The starting design is a 114-residue nanobody that sits against a mostly helical face of a SUI1 domain-containing protein from Nosematidae.

Starting design: QVQLQESGGGLVQAGGSLRLSCAASGSLSSNYVAGWYRQAPGKQREFVAISDSSFTYYAGSVKGRFTISRDNAKNTVYLQMNSLEPEDTAVYYCNVGDGFDNYWGQGTQVTVSA

Target, possibly one domain of the full protein: MENGLSEQEIKLIKIKVQHVRNKKITKIENIPSGDCDRVLDILKKKMACGGSKHADGTIQIQGDKTHTDIVNIIKTLVEGCRVEMNGRVS

Backbone model:
């Protein structure tokens, strides 16, 4: 379990856009707790937008950021992760 | 397939400077993301800096002293380290994210003596 990694143990980070009233937000789910603060701070600064984290490991940022290099940023910041966005898994 | 090789590490006295290089063999897209990490003995690997083509971000402990940069003609990423302190002693690793791939170098040792 602890050192025999399988595909089921690979972190799958999910990126999706939600509509809230008249706004779009980008949600990033399943970020390991030790990475959340750094990921959030980097995304807010790079994209000049607001954002927050939730206790469940979800980060949300203002706007639809799925047309940016967000996948490359996440994969560089979170070791060994896979990223799902728009039904595609990297 | 991209391979990364760090260089430029060594022994330096506190207050000194070093420039690390991370040379990529193979093709990188124009949209690659590069980062530097470091690991001191007995500690977890820690984030140092990240950049893309127009954005940079630094760990608080190195901000103002370290600068990440790149020379795409040479396929190389740099970390300029100024005002070095003994607490900067570590193996420094570069990391590149490019599309669906993520690459790591083997690391270069930086030792800062008091």
């Amino acid at each position: 379990m602890e050192n025999g990694l399988s595909e089921q143990e690979i972190k799958l980070i999910k990126i999706k856009v939600q509509h809230v009233r008249n706004k779009k937000i980008t949600k990033i789910e399943n970020i390991p707790s030790g990475d959340c603060d750094r990921v959030l701070d980097i995304l807010k600064k790079k994209m000049a937008c607001g954002g927050s984290k939730h206790a469940d490991g979800t980060i949300q940022i203002q706007g639809d950021k799925t047309h940016t290099d967000i996948v490359n940023i996440i994969k560089t910041l979170v070791e060994g992760c896979r990223v799902e966005m728009n039904g595609r898994v990297s | 397939q991209v391979q990364l090789q760090e260089s430029g590490g060594g022994l330096v006295q506190a207050g000194g400077s070093l420039r690390l290089s991370c040379a990529a063999s193979g093709s990188l897209s124009s949209n690659y993301v590069a980062g530097w990490y470091r690991q001191a003995p007995g500690k977890q690997r820690e984030f140092v800096a990240i950049s893309d083509s127009s954005f940079t971000y630094y760990a608080g402990s190195v901000k103002g002293r370290f600068t990440i940069s790149r020379d795409n003609a040479k396929n190389t990423v740099y970390l300029q380290m100024n005002s070095l302190e003994p607490e900067d002693t570590a193996v420094y690793y570069c990391n590149v994210g490019d599309g669906f791939d993520n690459y790591w170098g083997q690391g270069t040792q930086v030792t800062v003596s008091a």

All structures and binding outcomes here are predictions, untested by experiment. Numbering runs sequentially along each chain and follows no antibody scheme.

In CDR2, the binder's Phe55 and Tyr57 lie against target Ile42 and Lys45, while Asp52 forms a salt bridge with target Lys46. CDR1 and CDR3 gather around target Asn72 and Thr76. From the framework, Tyr37, Arg45 and Phe47 meet target Thr76, Glu79 and Leu77, respectively. Each design is made from the best so far, called the reference, and compared with it.

Binder Phe55 rests on target Ile42, Lys45 and Lys46. With leucine in place of Phe55, which way would binding move?

Result: Sharply downward, most likely. No reliable pose emerges. Leucine is hydrophobic too, but may cover this patch less well than a flat ring.

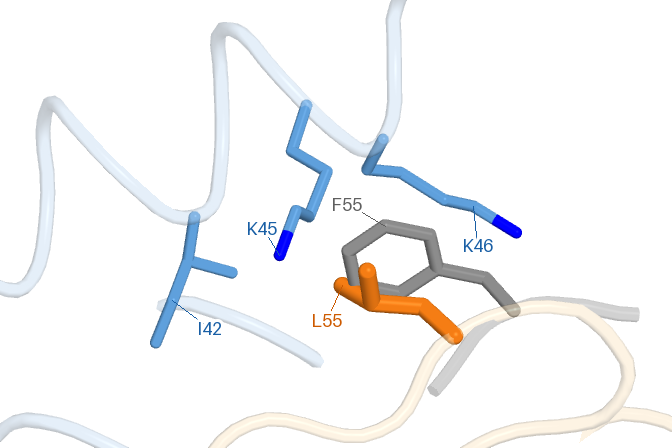
Leucine in place of Phe55 beside target Ile42, Lys45 and Lys46, with the old side chain gray, the new one orange and target residues blue. Each close-up shows one of several predicted models, with close polar atoms joined by dashes; some don't hold up in repeat predictions, and the text doesn't count them.

Does asparagine in place of Phe55, facing the same isoleucine and lysines, weaken binding?

Result: Yes, predicted binding falls steeply. The binder's placement becomes uncertain, and a small polar amide probably makes a poor partner for the carbon-rich parts of these side chains.

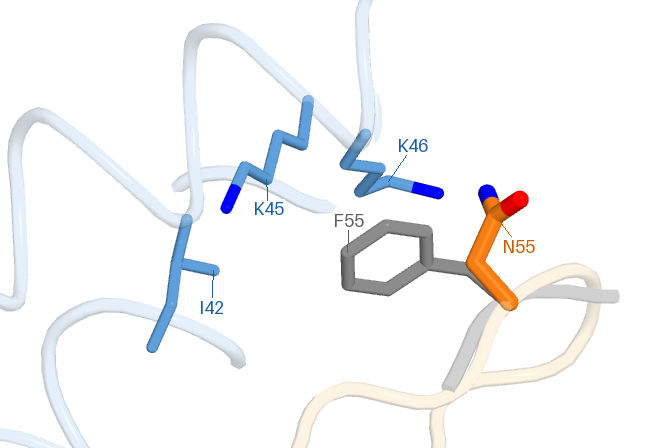
Asparagine in place of Phe55, overlaid on the reference pose near target Ile42, Lys45 and Lys46.

Does arginine in place of Phe55, again at target Ile42, Lys45 and Lys46, strengthen or weaken the complex?

Result: It greatly weakens the modelled complex, leaving no dependable pose. Besides removing the ring, arginine brings a positive charge that the lysines may repel.

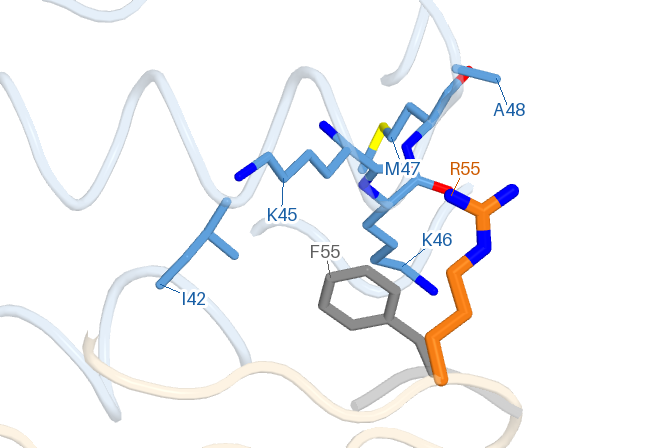
Arginine in place of Phe55, overlaid on the reference pose near target Ile42, Lys45 and Lys46.

Asp101 in CDR3 has no lasting contact with the target. Is a design with valine in place of Asp101 worth synthesizing for tighter binding?

Result: Yes, it is predicted to bind better and becomes the reference. Valine grazes target Asn72 and Lys75. Binder Phe100 gains a backbone hydrogen bond to Asn72, while binder Asn31 and Gly99 lose theirs. The benefit may come from the loop settling differently, since valine itself touches so little.

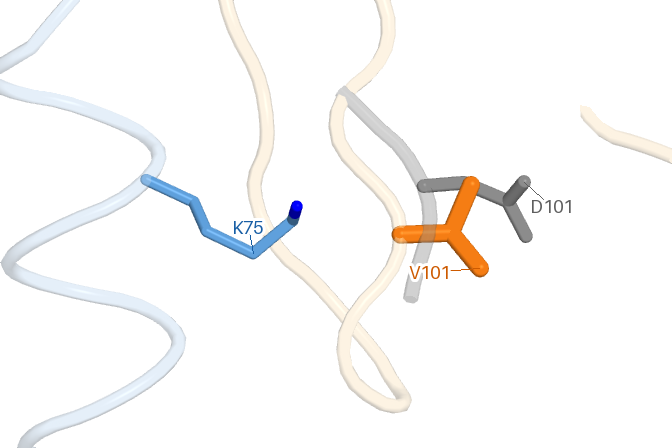
Valine in place of Asp101, with target Lys75.

Binder Asn31, Ala34 and Gly97 lightly touch the target patch of Asp69, Asn72 and Thr76, and Asp52 pairs with target Lys46. Where would binding go with glycine in place of Asn31, serine in place of Ala34, glutamate in place of Asp52 and leucine in place of Gly97?

Result: Far downward, by prediction. With no trustworthy pose, the contacts cannot show which mutation is responsible.

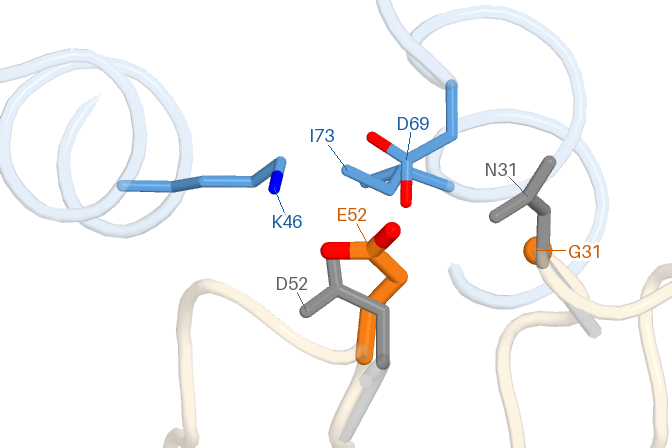
Glutamate in place of Asp52 and glycine in place of Asn31, overlaid on the reference pose near target Lys46, Asp69 and Ile73.

Binder Asn95 lies against target Thr76 and hydrogen-bonds to it. Does methionine in place of Asn95 weaken binding?

Result: Yes, the computed loss is large, and no convincing pose remains. The longer, nonpolar methionine probably gives up the hydrogen bond and may crowd the threonine.

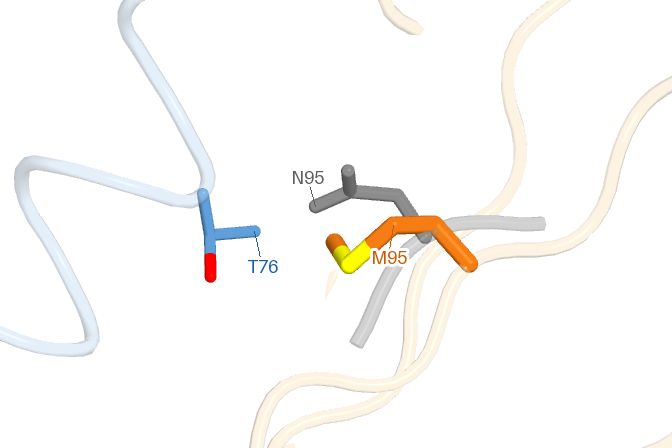
Methionine in place of Asn95, with target Thr76.

Binder Gly97 only brushes target Asn72 and Thr76. Does alanine in place of Gly97 strengthen or weaken the complex?

Result: It strengthens the predicted complex and joins Val101 in the reference. Alanine now sits against Asn72, suggesting that its methyl group fills a small gap.

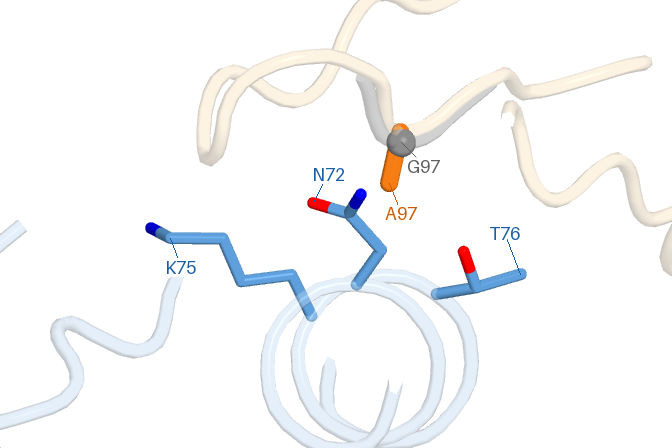
Alanine in place of Gly97, with target Asn72, Lys75 and Thr76.

Binder Asp52 forms its salt bridge with target Lys46 but also lies near the negative charge of target Asp69. Is asparagine in place of Asp52 worth making for tighter binding?

Result: No, it is expected to bind worse. Asparagine hydrogen-bonds to Asp69, but the salt bridge disappears. That attraction apparently matters more than relief from the nearby like charge.

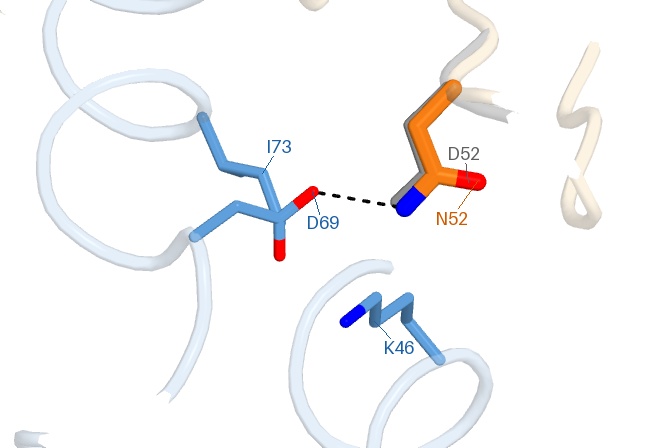
Asparagine in place of Asp52, with target Lys46, Asp69 and Ile73.

Binder Gly99 makes only glancing contact with target Asn72. If the reference acquires asparagine in place of Gly99, which way does binding move?

Result: Probably nowhere; predicted binding stays about level, and the reference stands. The new residue touches Asn72 just as lightly, so its amide seems to add little.

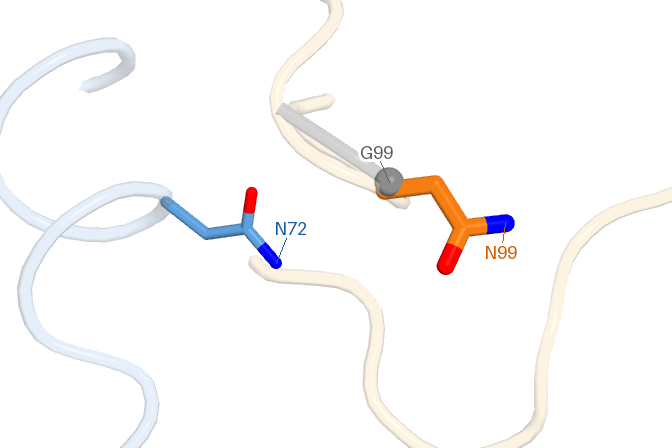
Asparagine in place of Gly99, with target Asn72.

Binder Phe100 leans on target Val71 and Ser90 and makes a backbone hydrogen bond to target Asn72. Does leucine in place of Phe100 weaken binding?

Result: Yes, in the prediction it does. Leucine keeps Ser90, loses Val71 and trades the Asn72 bond for one to target Lys75. Binder Asn31 and Gly99 regain their bonds to Asn72, and binder Asn102 switches from packing against Lys75 to bonding with its backbone. These mixed changes do not clearly explain the decline.

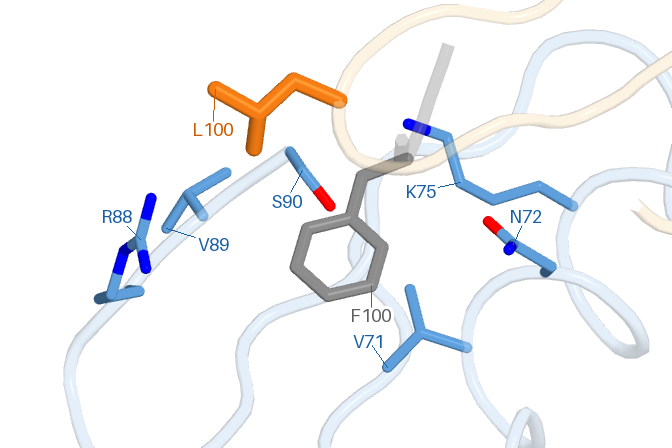
Leucine in place of Phe100, with target Val71, Asn72, Lys75 and Ser90.

Binder Ser54 just reaches target Lys46. If tighter binding is the goal, does aspartate in place of Ser54 merit synthesis?

Result: Probably not; computed binding looks unchanged, and the mutation is not kept. Aspartate forms a salt bridge with Lys46, and binder Asp52 now packs against that lysine too. A second acid may add little where the charge already has a partner.

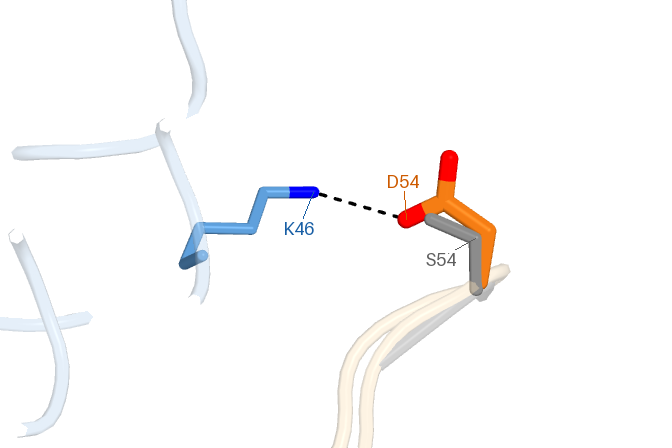
Aspartate in place of Ser54, with target Lys46.

Binder Gly35 skims target Thr76, Phe55 covers target Ile42, Lys45 and Lys46, and Ala97 and, faintly, Gly99 touch target Asn72. Where would binding go with tyrosine in place of Gly35, glutamate in place of Phe55, leucine in place of Ala97 and asparagine in place of Gly99?

Result: Steeply downward, most likely, with no credible pose predicted. Losing Phe55 could suffice, given the earlier designs, but the mutations' effects cannot be separated.

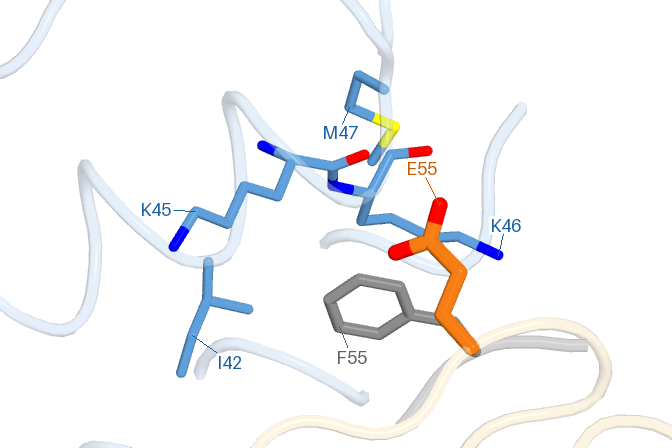
Glutamate in place of Phe55, overlaid on the reference pose near target Ile42, Lys45 and Lys46.

Binder Ala34 grazes target Thr76 and Asn102 rests on target Lys75, while Phe55 and Ala97 sit as before. Does binding weaken with tyrosine in place of both Ala34 and Phe55, leucine in place of Ala97 and serine in place of Asn102?

Result: Yes, predicted binding is far weaker, and the pose changes. Tyr34 has no stable contact, Tyr55 meets target Asp41, and Ser102 hydrogen-bonds to Thr76. Leu97 lies against target Lys46, Ile73, Thr76 and Leu77, with a backbone hydrogen bond to the lysine. The added bulk may not fit the original pose, though no single mutation can be blamed.

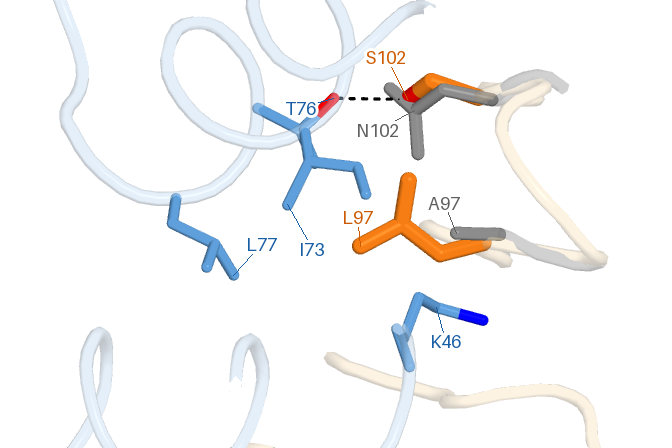
Leucine in place of Ala97 and serine in place of Asn102, with the old binder overlaid on the new pose near target Lys46, Ile73, Thr76 and Leu77.

Binder Gly35 and Ser54 lightly touch target Thr76 and Lys46, respectively; Phe100 contacts target Val71, Asn72 and Ser90, and Asn102 meets target Lys75. Is the complex stronger or weaker with serine in place of Gly35, threonine in place of Ser54, glycine in place of Phe100 and proline in place of Asn102?

Result: Stronger, as modelled, and all four mutations enter the reference. Ser35 still only brushes Thr76, Thr54 hydrogen-bonds to Lys46, Gly100 makes backbone hydrogen bonds to Asn72 and Lys75, and Pro102 rests on Lys75. Elsewhere in the binder, Asn31 regains its Asn72 bond, Asp52 packs against Lys46, and Asn95 gains packing against Thr76 as Ile50 loses it. Glycine and proline may shape CDR3 to offset the lost ring, but the credit belongs to the set.

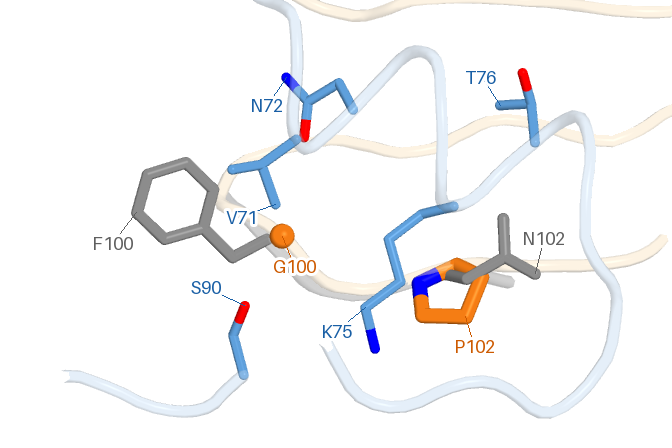
Glycine in place of Phe100 and proline in place of Asn102, with target Val71, Asn72, Lys75 and Ser90.

In this reference, binder Phe55 still covers target Ile42, Lys45 and Lys46. Is aspartate in place of Phe55 worth synthesizing for tighter binding?

Result: No, it is predicted to bind far worse. Aspartate makes only a backbone hydrogen bond to Lys46. A charge opposite to the lysines apparently cannot replace the ring's packing.

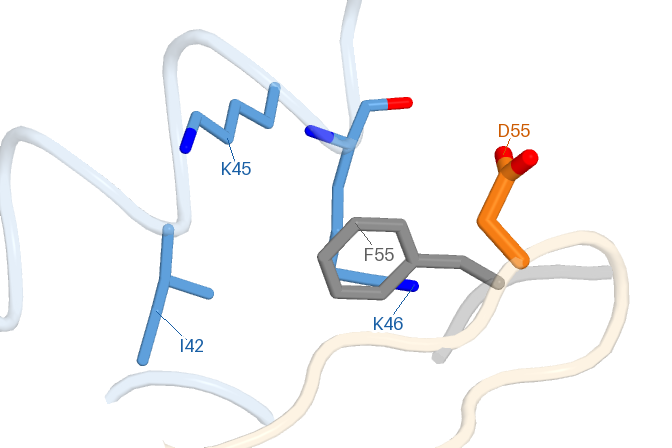
Aspartate in place of Phe55, with target Ile42, Lys45 and Lys46.

Does tryptophan in place of Phe55, on that same patch, weaken binding?

Result: Yes, computed binding declines. Tryptophan covers the same target residues, but binder Asp52 loses its packing against target Asp69. The larger ring may disturb the fit nearby.

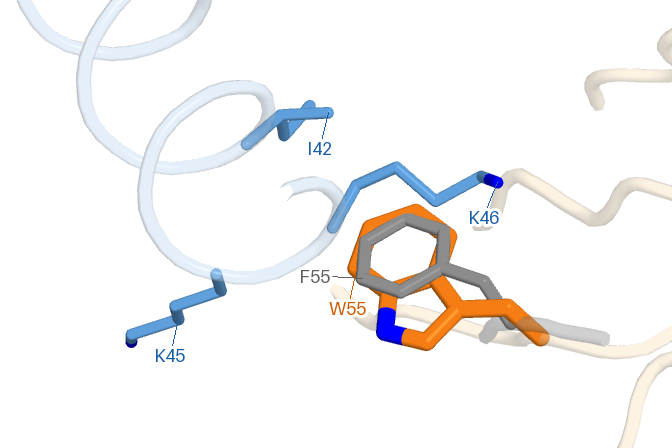
Tryptophan in place of Phe55, with target Ile42, Lys45 and Lys46.

The best design overall carries Ser35, Thr54, Ala97, Gly100, Val101 and Pro102. It is predicted to bind far better than the starting design, with a confidently modelled interface.

Final design: QVQLQESGGGLVQAGGSLRLSCAASGSLSSNYVASWYRQAPGKQREFVAISDSTFTYYAGSVKGRFTISRDNAKNTVYLQMNSLEPEDTAVYYCNVADGGVPYWGQGTQVTVSA

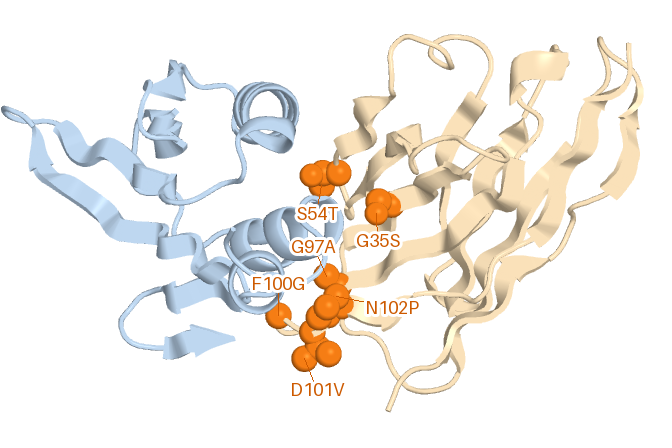
The whole final complex, with the target pale blue, the binder pale orange and side chains that differ from the start as orange spheres.

Against this target, the predictions favor phenylalanine at binder position 55, lying across target Ile42, Lys45 and Lys46 with binder Tyr57 alongside. They favor aspartate at 52 to pair with Lys46, asparagine at 95 against target Thr76, a small alanine at 97 against target Asn72, and valine over aspartate at 101. Ser35, Thr54, Gly100 and Pro102 are favored as a group, in which the CDR3 backbone bonds to target Asn72 and Lys75. Binder Val33, Tyr37, Arg45 and Phe47 also carry the final interface, though they, like Tyr57, are never varied.

The predictions disfavor smaller, charged or bulkier replacements for Phe55, a neutral amide at 52, methionine at 95 and leucine at 100. They also give little reason to add a hydrogen bond or salt bridge for its own sake, especially at the cost of existing packing or charge pairing.